# Mutating an antibody Fv against Protein S100

The target is Protein S100 from Percomorphaceae: MSELQTAMNTLLKVFHSYSGKEGDKFKLNKSELKKLLTTELEIVGKNGNVERLMQDLDLDKDGEVDFQEYVNFVATVTMMMDEFFQRNK

The starting binder is an antibody Fv: VH: EVQLVESGGGLVQPGGSLRLSCAASEFTVSDYAMSWVRQAPGKGLEWVSVILNEYLIFYADSVKGRFTISRDSSKNTLYLQMNSLRAEDTAVYYCARIERDSIAAYWGQGTLVTVSS VL: DIQMTQPPSPLFASVGDRVTITCRASQSISDGLAWYQQKPGKAPKLLIYKASNLQSGVPSRFSGSGSETEFTLTISSLQPDDFATYYCQQSYSFPLTFGQGTKVEIK

Here is the predicted structure of the unmutated complex.
């Protein structure tokens, strides 16, 4: 299995391991999302940074986060990291 | 000319706290990734922390949970809050401005932190 | 974490020597490597970024080469000002890591 496909499978597994614990098993409530982010993305999970990021990306709206919103969030954070390691001008 | 000036170092007992400051001039501190790097006496360089933006902060494993990097745009100053200090945190602490290629082109002259029981 | 390994210090040399310092990464870092020079009591100074690019204001006797896992810093003709410790640093992924340093001392 390629590295990219492994990454995609991991992204799925991580989401469902948190969404499957309470409430709607196919969505994350705010508590589950915060726990996922603080546990799996330690780079954003400390000292209130996670809650501000959730707010600024509209992930803390009423209701729950579905898989599409989670993937968009992960992509956004990945793009922020890529800007830091920019390889060309 | 870009300048970085560290302050706040000193002698502290194990378990104590210090806050280091890094005053920046000729650029806005919030426009760049900023980093702390330390060097124990007679030893090599060790990366401590970087703040990329308001959302993304990275720490070395050796300081996670004890140290907090932050910045104050109104004072154009980078901070390192160091709690639960240990003897192994004894070092000269440098602040650095990080360029887009993750390199440190501008460094302060450092401030010494001594943690002694 | 990506470990950066430099040869044991010190490296003894004379003025005029060609000096080569190596740095090895525990995994590929493409060209994401910087070299720093540090003299006692001073902050590090950036010499080379992205493996081979000379930082502004650095003398042309310094050069960098390599990619992936093996990198070198070369001083074509050592000058008195070049006796110092040299660190490589990977700039590819977090956590950022430095080599242990290589001290160039007078023979």
């Amino acid at each position: 299995m390629s590295e990219l496909q492994t990454a995609m499978n991991t992204l799925l597994k991580v989401f469902h391991s948190y969404s499957g614990k309470e409430g709607d098993k196919f969505k994350l409530n705010k508590s589950e999302l915060k726990k996922l982010l603080t546990t799996e993305l330690e780079i954003v999970g400390k000292n209130g940074n996670v809650e501000r990021l959730m707010q600024d990306l509209d992930l803390d709206k009423d209701g729950e986060v579905d898989f599409q919103e989670y993937v968009n969030f992960v992509a956004t954070v990945t793009m922020m990291m890529d800007e830091f390691f920019q390889r060309n001008k | 000319e870009v300048q970085l000036v560290e302050s706040g170092g000193g002698l502290v007992q194990p378990g104590g706290s210090l806050r280091l400051s890094c005053a920046a001039s000729e650029f806005t501190v919030s426009d760049y990734a900023m980093s702390w790097v330390r060097q124990a006496p007679g030893k090599g360089l060790e990366w401590v922390s970087v703040i990329l933006n308001e959302y993304l902060i990275f720490y070395a494993d050796s300081v996670k949970g004890r140290f907090t990097i932050s910045r104050d745009s109104s004072k154009n100053t980078l901070y390192l809050q160091m709690n639960s200090l240990r003897a192994e945190d004894t070092a000269v602490y440098y602040c650095a401005r990080i360029e887009r290629d993750s390199i440190a082109a501008y460094w302060g002259q450092g401030t010494l932190v001594t943690v002694s029981s | 974490d990506i470990q950066m390994t430099q040869p044991p210090s010190p490296l003894f040399a004379s003025v005029g020597d060609r000096v080569t310092i190596t740095c090895r990464a525990s995994q590929s870092i493409s060209d994401g490597l910087a070299w720093y020079q540090q003299k006692p009591g001073k902050a590090p100074k950036l010499l080379i970024y992205k493996a081979s690019n000379l930082q502004s204001g650095v003398p042309s006797r310094f050069s960098g080469s390599g990619s992936e896992t093996e990198f070198t810093l070369t001083i074509s003709s050592l000058q008195p000002d070049d006796f110092a410790t040299y660190y490589c640093q990977q700039s590819y992924s977090f956590p950022l890591t430095f080599g242990q340093g290589t001290k160039v001392e007078i023979k």

The site combines helical target residues (Asn49, Leu53, Phe73, Val77, Met80, Met81, Phe84, Phe85 and Gln86) with two loop segments, Glu42 to Val44 and Arg87 to Lys89. HC and LC mark the binder's heavy and light chains, and numbering is sequential along each chain.

Nothing here is measured in a lab: structures and outcomes alike are computed predictions. Each mutant is made from, and compared with, the incumbent, meaning the best design so far.

## 1. HC Ser102 to Thr, LC Phe94 to Leu

These residues sit in CDR-H3 and CDR-L3, and their contacts are unknown because the starting design cannot be placed reliably on the target. With both mutations, predicted affinity stays about where it was, so the starting design remains the incumbent. HC Thr102 lies against target Phe84 and Phe85, and LC Leu94 against Phe85, but these contacts bring no clear advantage.

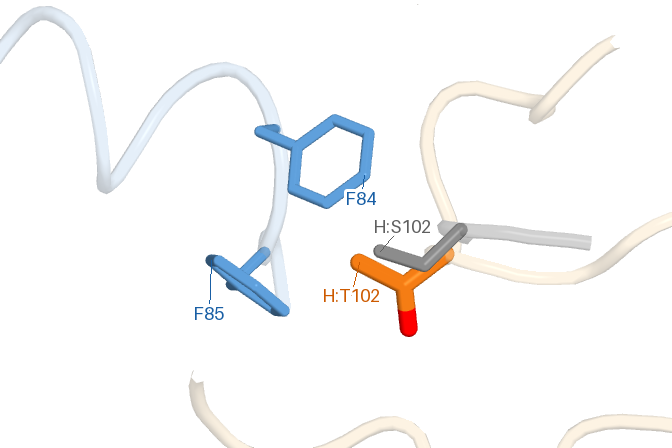
HC Ser102 to Thr, with the old side chain in gray, the new one in orange, and target Phe84 and Phe85 in blue. The close-ups each come from a single predicted structure, whose polar contacts are dashed; the text goes by what most predictions agree on, which may be fewer bonds.

## 2. HC Arg100 to Leu, HC Asp101 to Tyr

Two charged CDR-H3 residues with no known partners become uncharged. Following the swap, the binder is expected to bind about as tightly as the incumbent, which stays. Its position on the target is still uncertain.

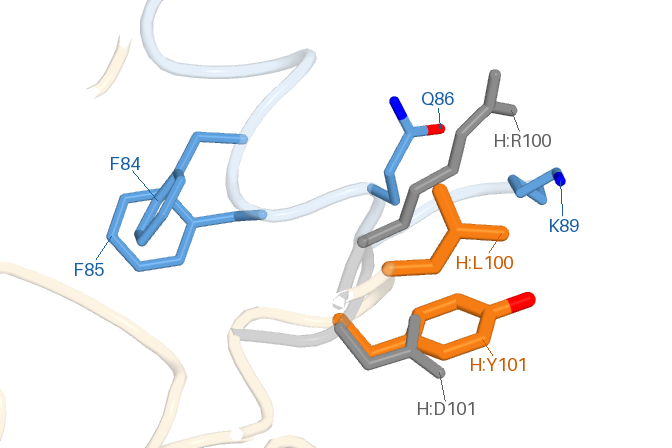
HC Arg100 to Leu and HC Asp101 to Tyr, with target Phe84, Phe85, Gln86 and Lys89.

## 3. HC Ile57 to Tyr, HC Ser102 to Tyr

Large aromatic rings enter CDR-H2 and CDR-H3 at positions whose contacts are undefined. In the prediction, this mutant performs worse than the incumbent and is dropped. Bulk may be unwelcome at either position, but there is no dependable structure to check.

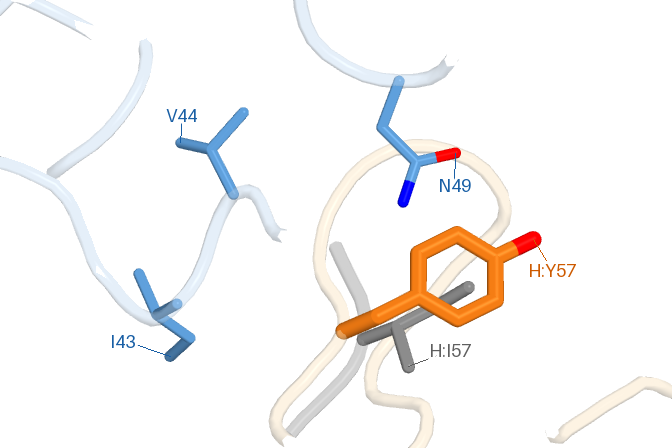
HC Ile57 to Tyr, with target Ile43, Val44 and Asn49.

## 4. HC Tyr55 to Arg, HC Ile57 to Val

CDR-H2, with its partners unresolved, gains a positive charge and loses a little bulk. The mutations may leave the binder about as potent as the incumbent in predicted binding, and are not kept. No settled binding mode emerges.

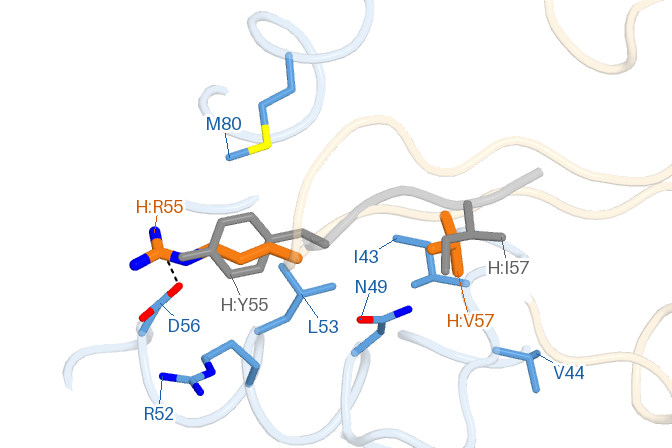
HC Tyr55 to Arg and HC Ile57 to Val, with target residues including Val44, Arg52, Leu53 and Asp56.

## 5. HC Leu52 to Asn, HC Ser102 to Asn

Polar amides replace a CDR-H2 leucine and a CDR-H3 serine, neither with established contacts. The mutant's predicted grip on the target loosens, and it is discarded. The modelled complex is too uncertain to show why.

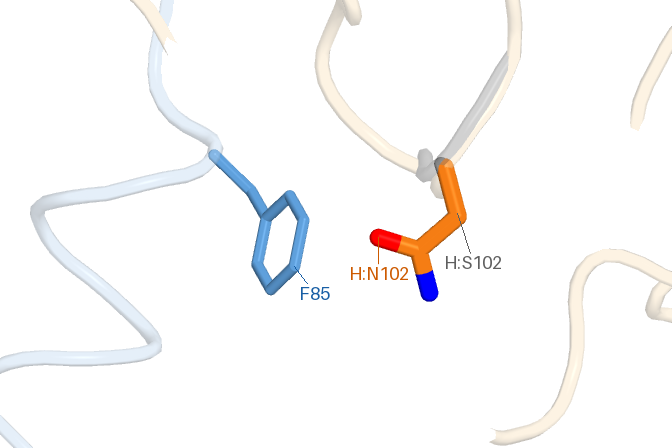
HC Ser102 to Asn and target Phe85, with the old binder laid onto the new pose.

## 6. HC Phe58 to Lys, LC Tyr92 to Ile

CDR-H2 and CDR-L3 each lose an aromatic residue of unknown role. With these mutations, computed affinity is essentially unchanged, and the starting design stays. The binder still lacks a reliable placement, so the tie says little about either ring.

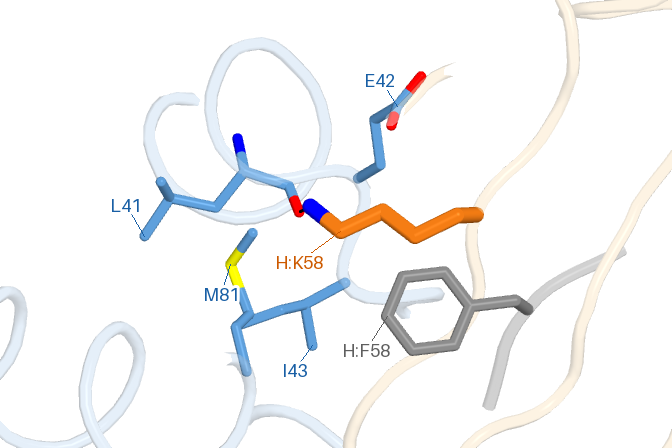
HC Phe58 to Lys, with target Leu41, Glu42, Ile43 and Met81.

## 7. HC Asp101 to Gly, HC Ser102 to Ala

Two polar CDR-H3 residues without assigned contacts become smaller. Following this change, the binder is predicted to bind more tightly, and it becomes the incumbent.

HC Gly101 forms a backbone-to-backbone hydrogen bond with target Phe84, while HC Ala102 rests on Phe84 and Phe85. Shedding a charge and a hydroxyl plausibly lets the loop approach these rings without burying polar groups. Neither mutation can be credited alone.

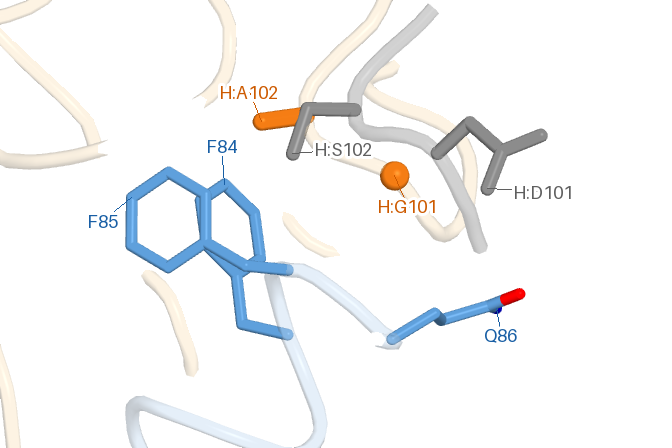
HC Asp101 to Gly and HC Ser102 to Ala, with target Phe84, Phe85 and Gln86.

## 8. HC Ile98 to Phe, HC Ala102 to Gly

In CDR-H3, HC Ile98 contacts target Phe84, and HC Ala102 contacts Phe84 and Phe85. The mutant is predicted to perform on par with the incumbent and is not kept.

HC Phe98 still meets target Phe84, and HC Gly102 trades packing for a backbone hydrogen bond to that residue. HC Tyr55 loses its hydrogen bond to target Asp56. Gains and losses may cancel.

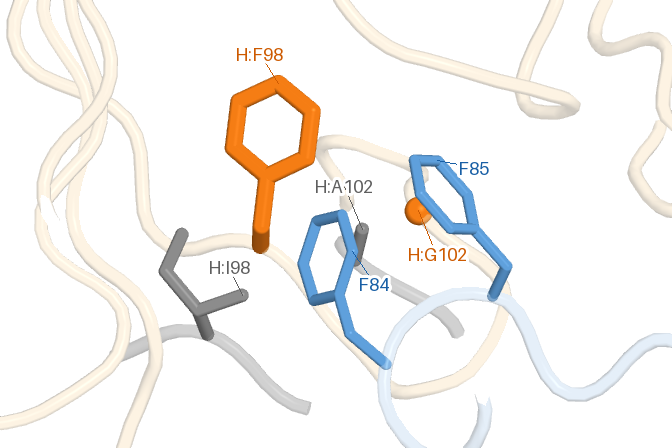
HC Ile98 to Phe and HC Ala102 to Gly, with target Phe84 and Phe85.

## 9. HC Leu56 to Ile, HC Arg100 to Leu

HC Leu56 in CDR-H2 sits against target Val77 and Met80, while HC Arg100 only grazes Glu83, Phe84 and Gln86. As modelled, the mutations may leave the binder about equally potent at binding, so the incumbent stays.

HC Ile56 keeps both hydrophobic partners, and HC Leu100 leans on target Gln86. HC Tyr59 reaches target Glu42, and LC Lys50 hydrogen-bonds to the target backbone at Gln86 and Lys89, but the bond from HC Tyr55 to target Asp56 goes. Added contacts do not guarantee a better design.

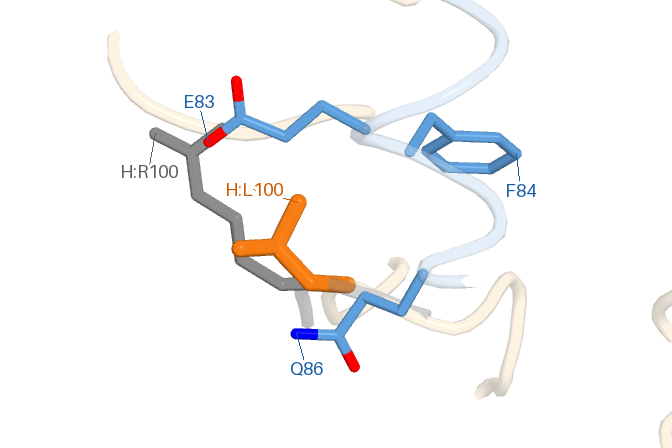
HC Arg100 to Leu, with target Glu83, Phe84 and Gln86.

## 10. HC Tyr55 to Trp

This CDR-H2 tyrosine lies against target Arg52, Leu53 and Asp56, and hydrogen-bonds to Asp56. The predicted grip of the tryptophan mutant tightens, and the mutation is carried forward.

HC Trp55 contacts target Ile43, Leu53, Phe73, Val77 and Met80, and HC Tyr59 picks up target Glu42. Burying the larger ring among hydrophobic side chains probably outweighs the lost hydrogen bond.

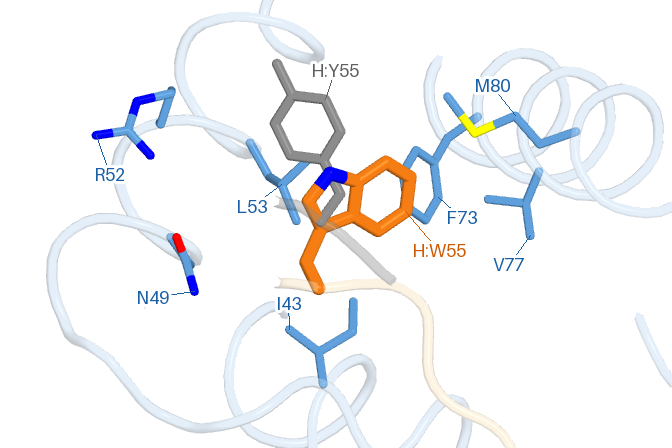
HC Tyr55 to Trp, with target residues including Ile43, Leu53, Phe73, Val77 and Met80.

## 11. HC Phe58 to Tyr, HC Ile98 to Leu

HC Phe58 rests on target Met81, and HC Ile98 on target Phe84. With these conservative mutations, predicted affinity falls, and both are dropped.

HC Leu98 keeps its partner, but HC Tyr58 only brushes target Glu42 and Met81. HC Leu56 shifts from target Met80 to Met81, HC Trp55 loses target Val77, and LC Phe94 loses target Met81. The added hydroxyl may disturb a snug nonpolar fit, though the reshaped side chain at HC 98 could also contribute.

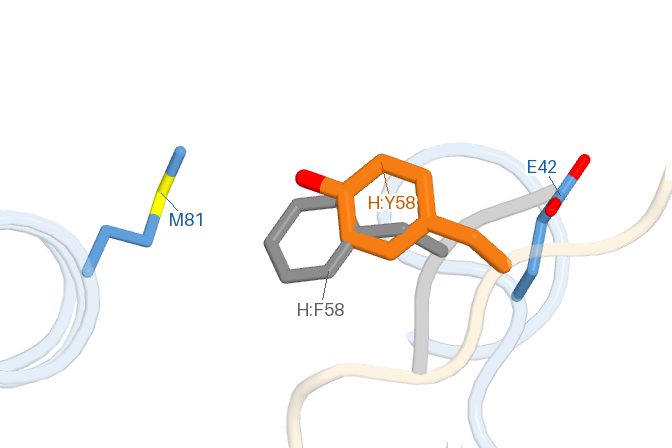
HC Phe58 to Tyr, with target Glu42 and Met81.

## 12. HC Phe58 to Ile, LC Phe94 to Met

Both phenylalanines contact target Met81, and LC Phe94 also meets Phe84 and Phe85. Following their replacement, the binder is expected to bind less tightly, so the incumbent stays.

HC Ile58 has no consistent target contact, LC Met94 retains only target Phe84 and Phe85, and HC Tyr59 loses target Glu42. Uncovering target Met81 is a likely cost, as in the previous mutant, but the two mutations cannot be separated.

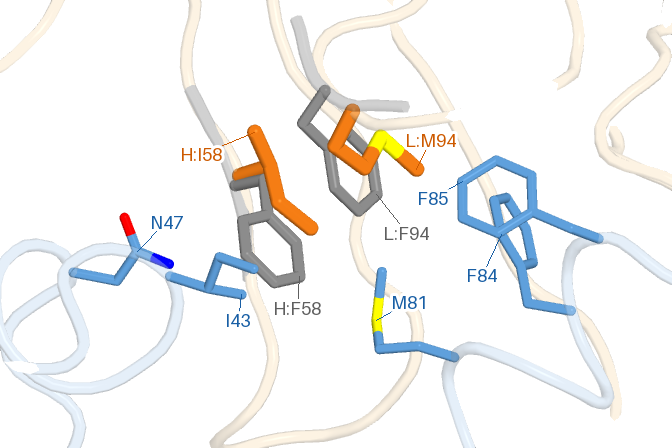
HC Phe58 to Ile and LC Phe94 to Met, with target residues including Met81, Phe84 and Phe85 and the old binder laid onto the new pose.

## 13. HC Ile57 to Ala

HC Ile57 makes only glancing contact with target Leu41, Glu42 and Val44. The alanine mutant is predicted to perform better than the incumbent and replaces it.

HC Ala57 itself just skims target Glu42 and Val44, and the gains appear nearby. HC Ile51 now meets target Val44, while HC Trp55 adds a backbone hydrogen bond with Val44 and contact with target Asn49. The smaller side chain seems to let CDR-H2 settle closer to the target loop.

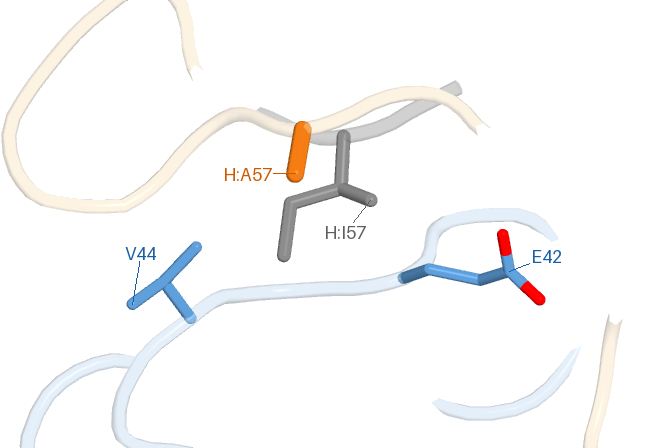
HC Ile57 to Ala, with target Glu42 and Val44.

## 14. HC Tyr59 to Asp

HC Tyr59 in CDR-H2 lies against target Glu42. By prediction, aspartate may leave the binder about as potent at binding as the incumbent, and it is not kept.

HC Asp59 still contacts target Glu42, bringing like charges together, and HC Trp55 loses target Val77. A new salt bridge from HC Lys64 to target Glu42 may offset the repulsion.

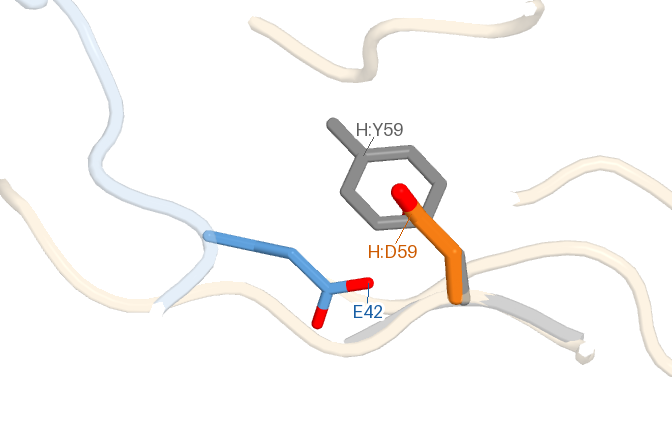
HC Tyr59 to Asp, with target Glu42.

## 15. LC Ser93 to Asn

This CDR-L3 serine scarcely reaches target Phe85. The mutant's modelled grip neither tightens nor loosens, so serine stays. LC Asn93 is just as peripheral, which probably explains the tie.

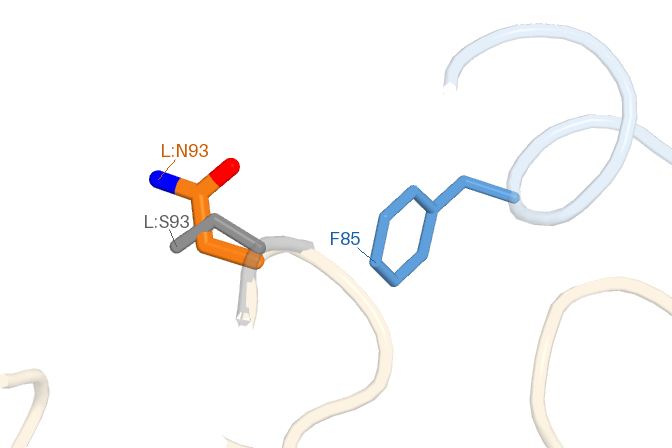
LC Ser93 to Asn, with target Phe85.

## 16. HC Gly101 to Phe

In the incumbent, HC Gly101 lightly touches target Phe84, Phe85 and Gln86. With phenylalanine here, computed affinity holds roughly steady, and glycine is retained. The ring lies against target Gln86, so the position apparently has room for bulk but gains little from it.

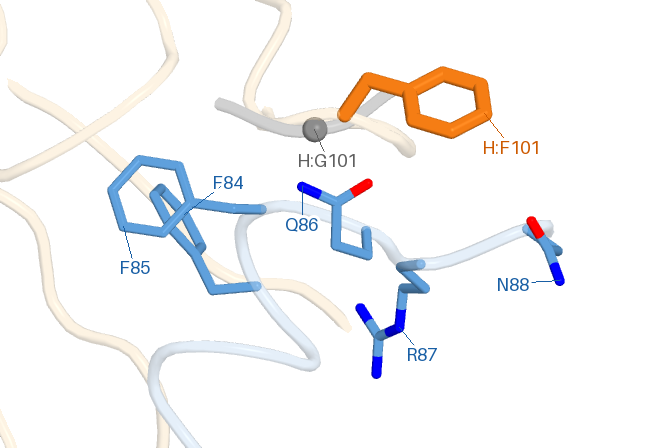
HC Gly101 to Phe, with target Phe84 through Asn88.

## 17. HC Tyr59 to Arg, LC Ser93 to Leu

HC Tyr59 contacts target Glu42, and LC Ser93 grazes target Phe85. Following both mutations, the binder is predicted to bind more tightly, and it becomes the incumbent.

HC Arg59 keeps the contact with target Glu42 and adds a salt bridge. HC Ala57 also closes onto Glu42, although HC Trp55 loses target Val77. LC Leu93 remains marginal, making charge pairing the likelier explanation, but neither mutation is tested alone.

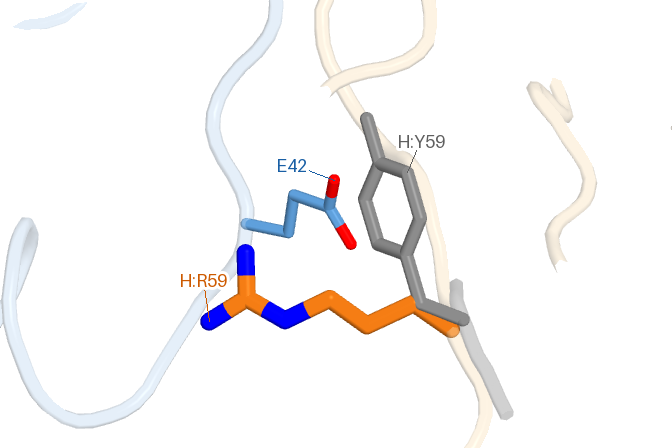
HC Tyr59 to Arg, with target Glu42.

## 18. HC Leu56 to Ser

HC Leu56 covers target Val77 and Met80. The serine mutant is predicted to perform far worse than the incumbent and is discarded.

HC Ser56 hardly reaches target Met80. HC Trp55 regains target Val77 but loses Leu53, and HC Ala57 loses both its packing and its backbone hydrogen bond with target Glu42. A hydrophobic side chain here probably anchors the loop, which fits the tolerance of isoleucine in mutant 9.

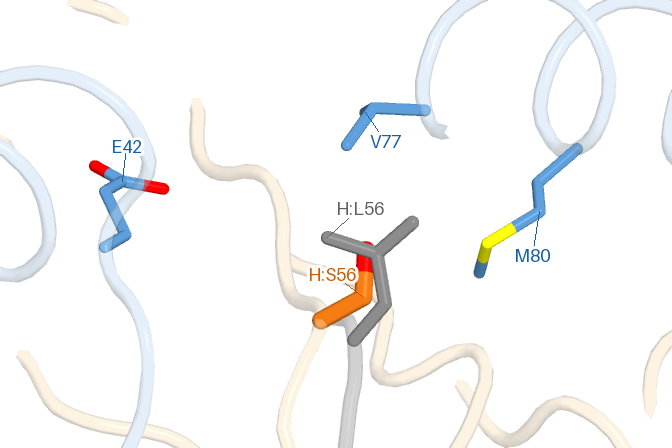
HC Leu56 to Ser, with target Glu42, Val77 and Met80.

## The best design

Mutant 17 is the best overall. It carries HC Tyr55 to Trp, Ile57 to Ala, Tyr59 to Arg, Asp101 to Gly and Ser102 to Ala, plus LC Ser93 to Leu. Its predicted binding is far better than the starting design's, and its interface is modelled with confidence.

Its sequence is: VH: EVQLVESGGGLVQPGGSLRLSCAASEFTVSDYAMSWVRQAPGKGLEWVSVILNEWLAFRADSVKGRFTISRDSSKNTLYLQMNSLRAEDTAVYYCARIERGAIAAYWGQGTLVTVSS VL: DIQMTQPPSPLFASVGDRVTITCRASQSISDGLAWYQQKPGKAPKLLIYKASNLQSGVPSRFSGSGSETEFTLTISSLQPDDFATYYCQQSYLFPLTFGQGTKVEIK

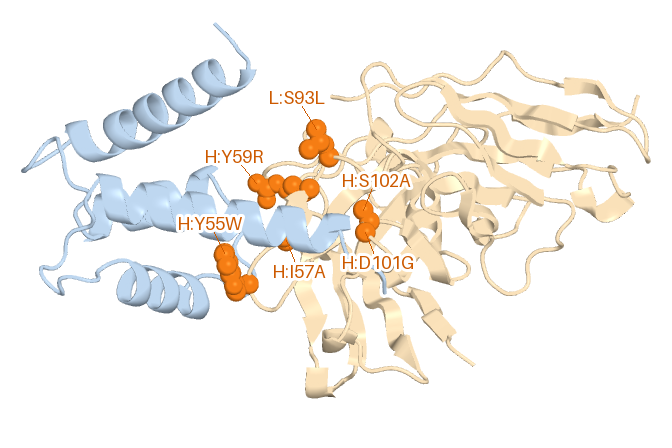
The whole final complex, with the target in pale blue, the binder in pale orange, and side chains that differ from the start as orange spheres.

## What this target wants

The predictions favor hydrophobic cover for the target's helical surface. In CDR-H2, that means tryptophan at HC 55 against target Ile43, Leu53, Phe73 and Met80, leucine or isoleucine at HC 56 against Val77 and Met80, and phenylalanine at HC 58 against Met81. The aromatic LC Phe94 spans target Met81, Phe84 and Phe85, with the nonpolar HC Ala33, Val50, Leu52 and Ile98 around Phe84. A small residue at HC 102, together with an uncharged one at HC 101, also suits this patch.

Along the target loop from Glu42 to Val44, they favor close backbone contact, with a small side chain at HC 57 and probably arginine at HC 59. HC 100, HC 101 and LC 93 appear more tolerant of change.

They argue most strongly against a small polar residue at HC 56. Bulk at HC 57 also looks costly. So do tyrosine or asparagine at HC 102 and replacing the phenylalanines around target Met81, though that evidence comes only from paired mutations.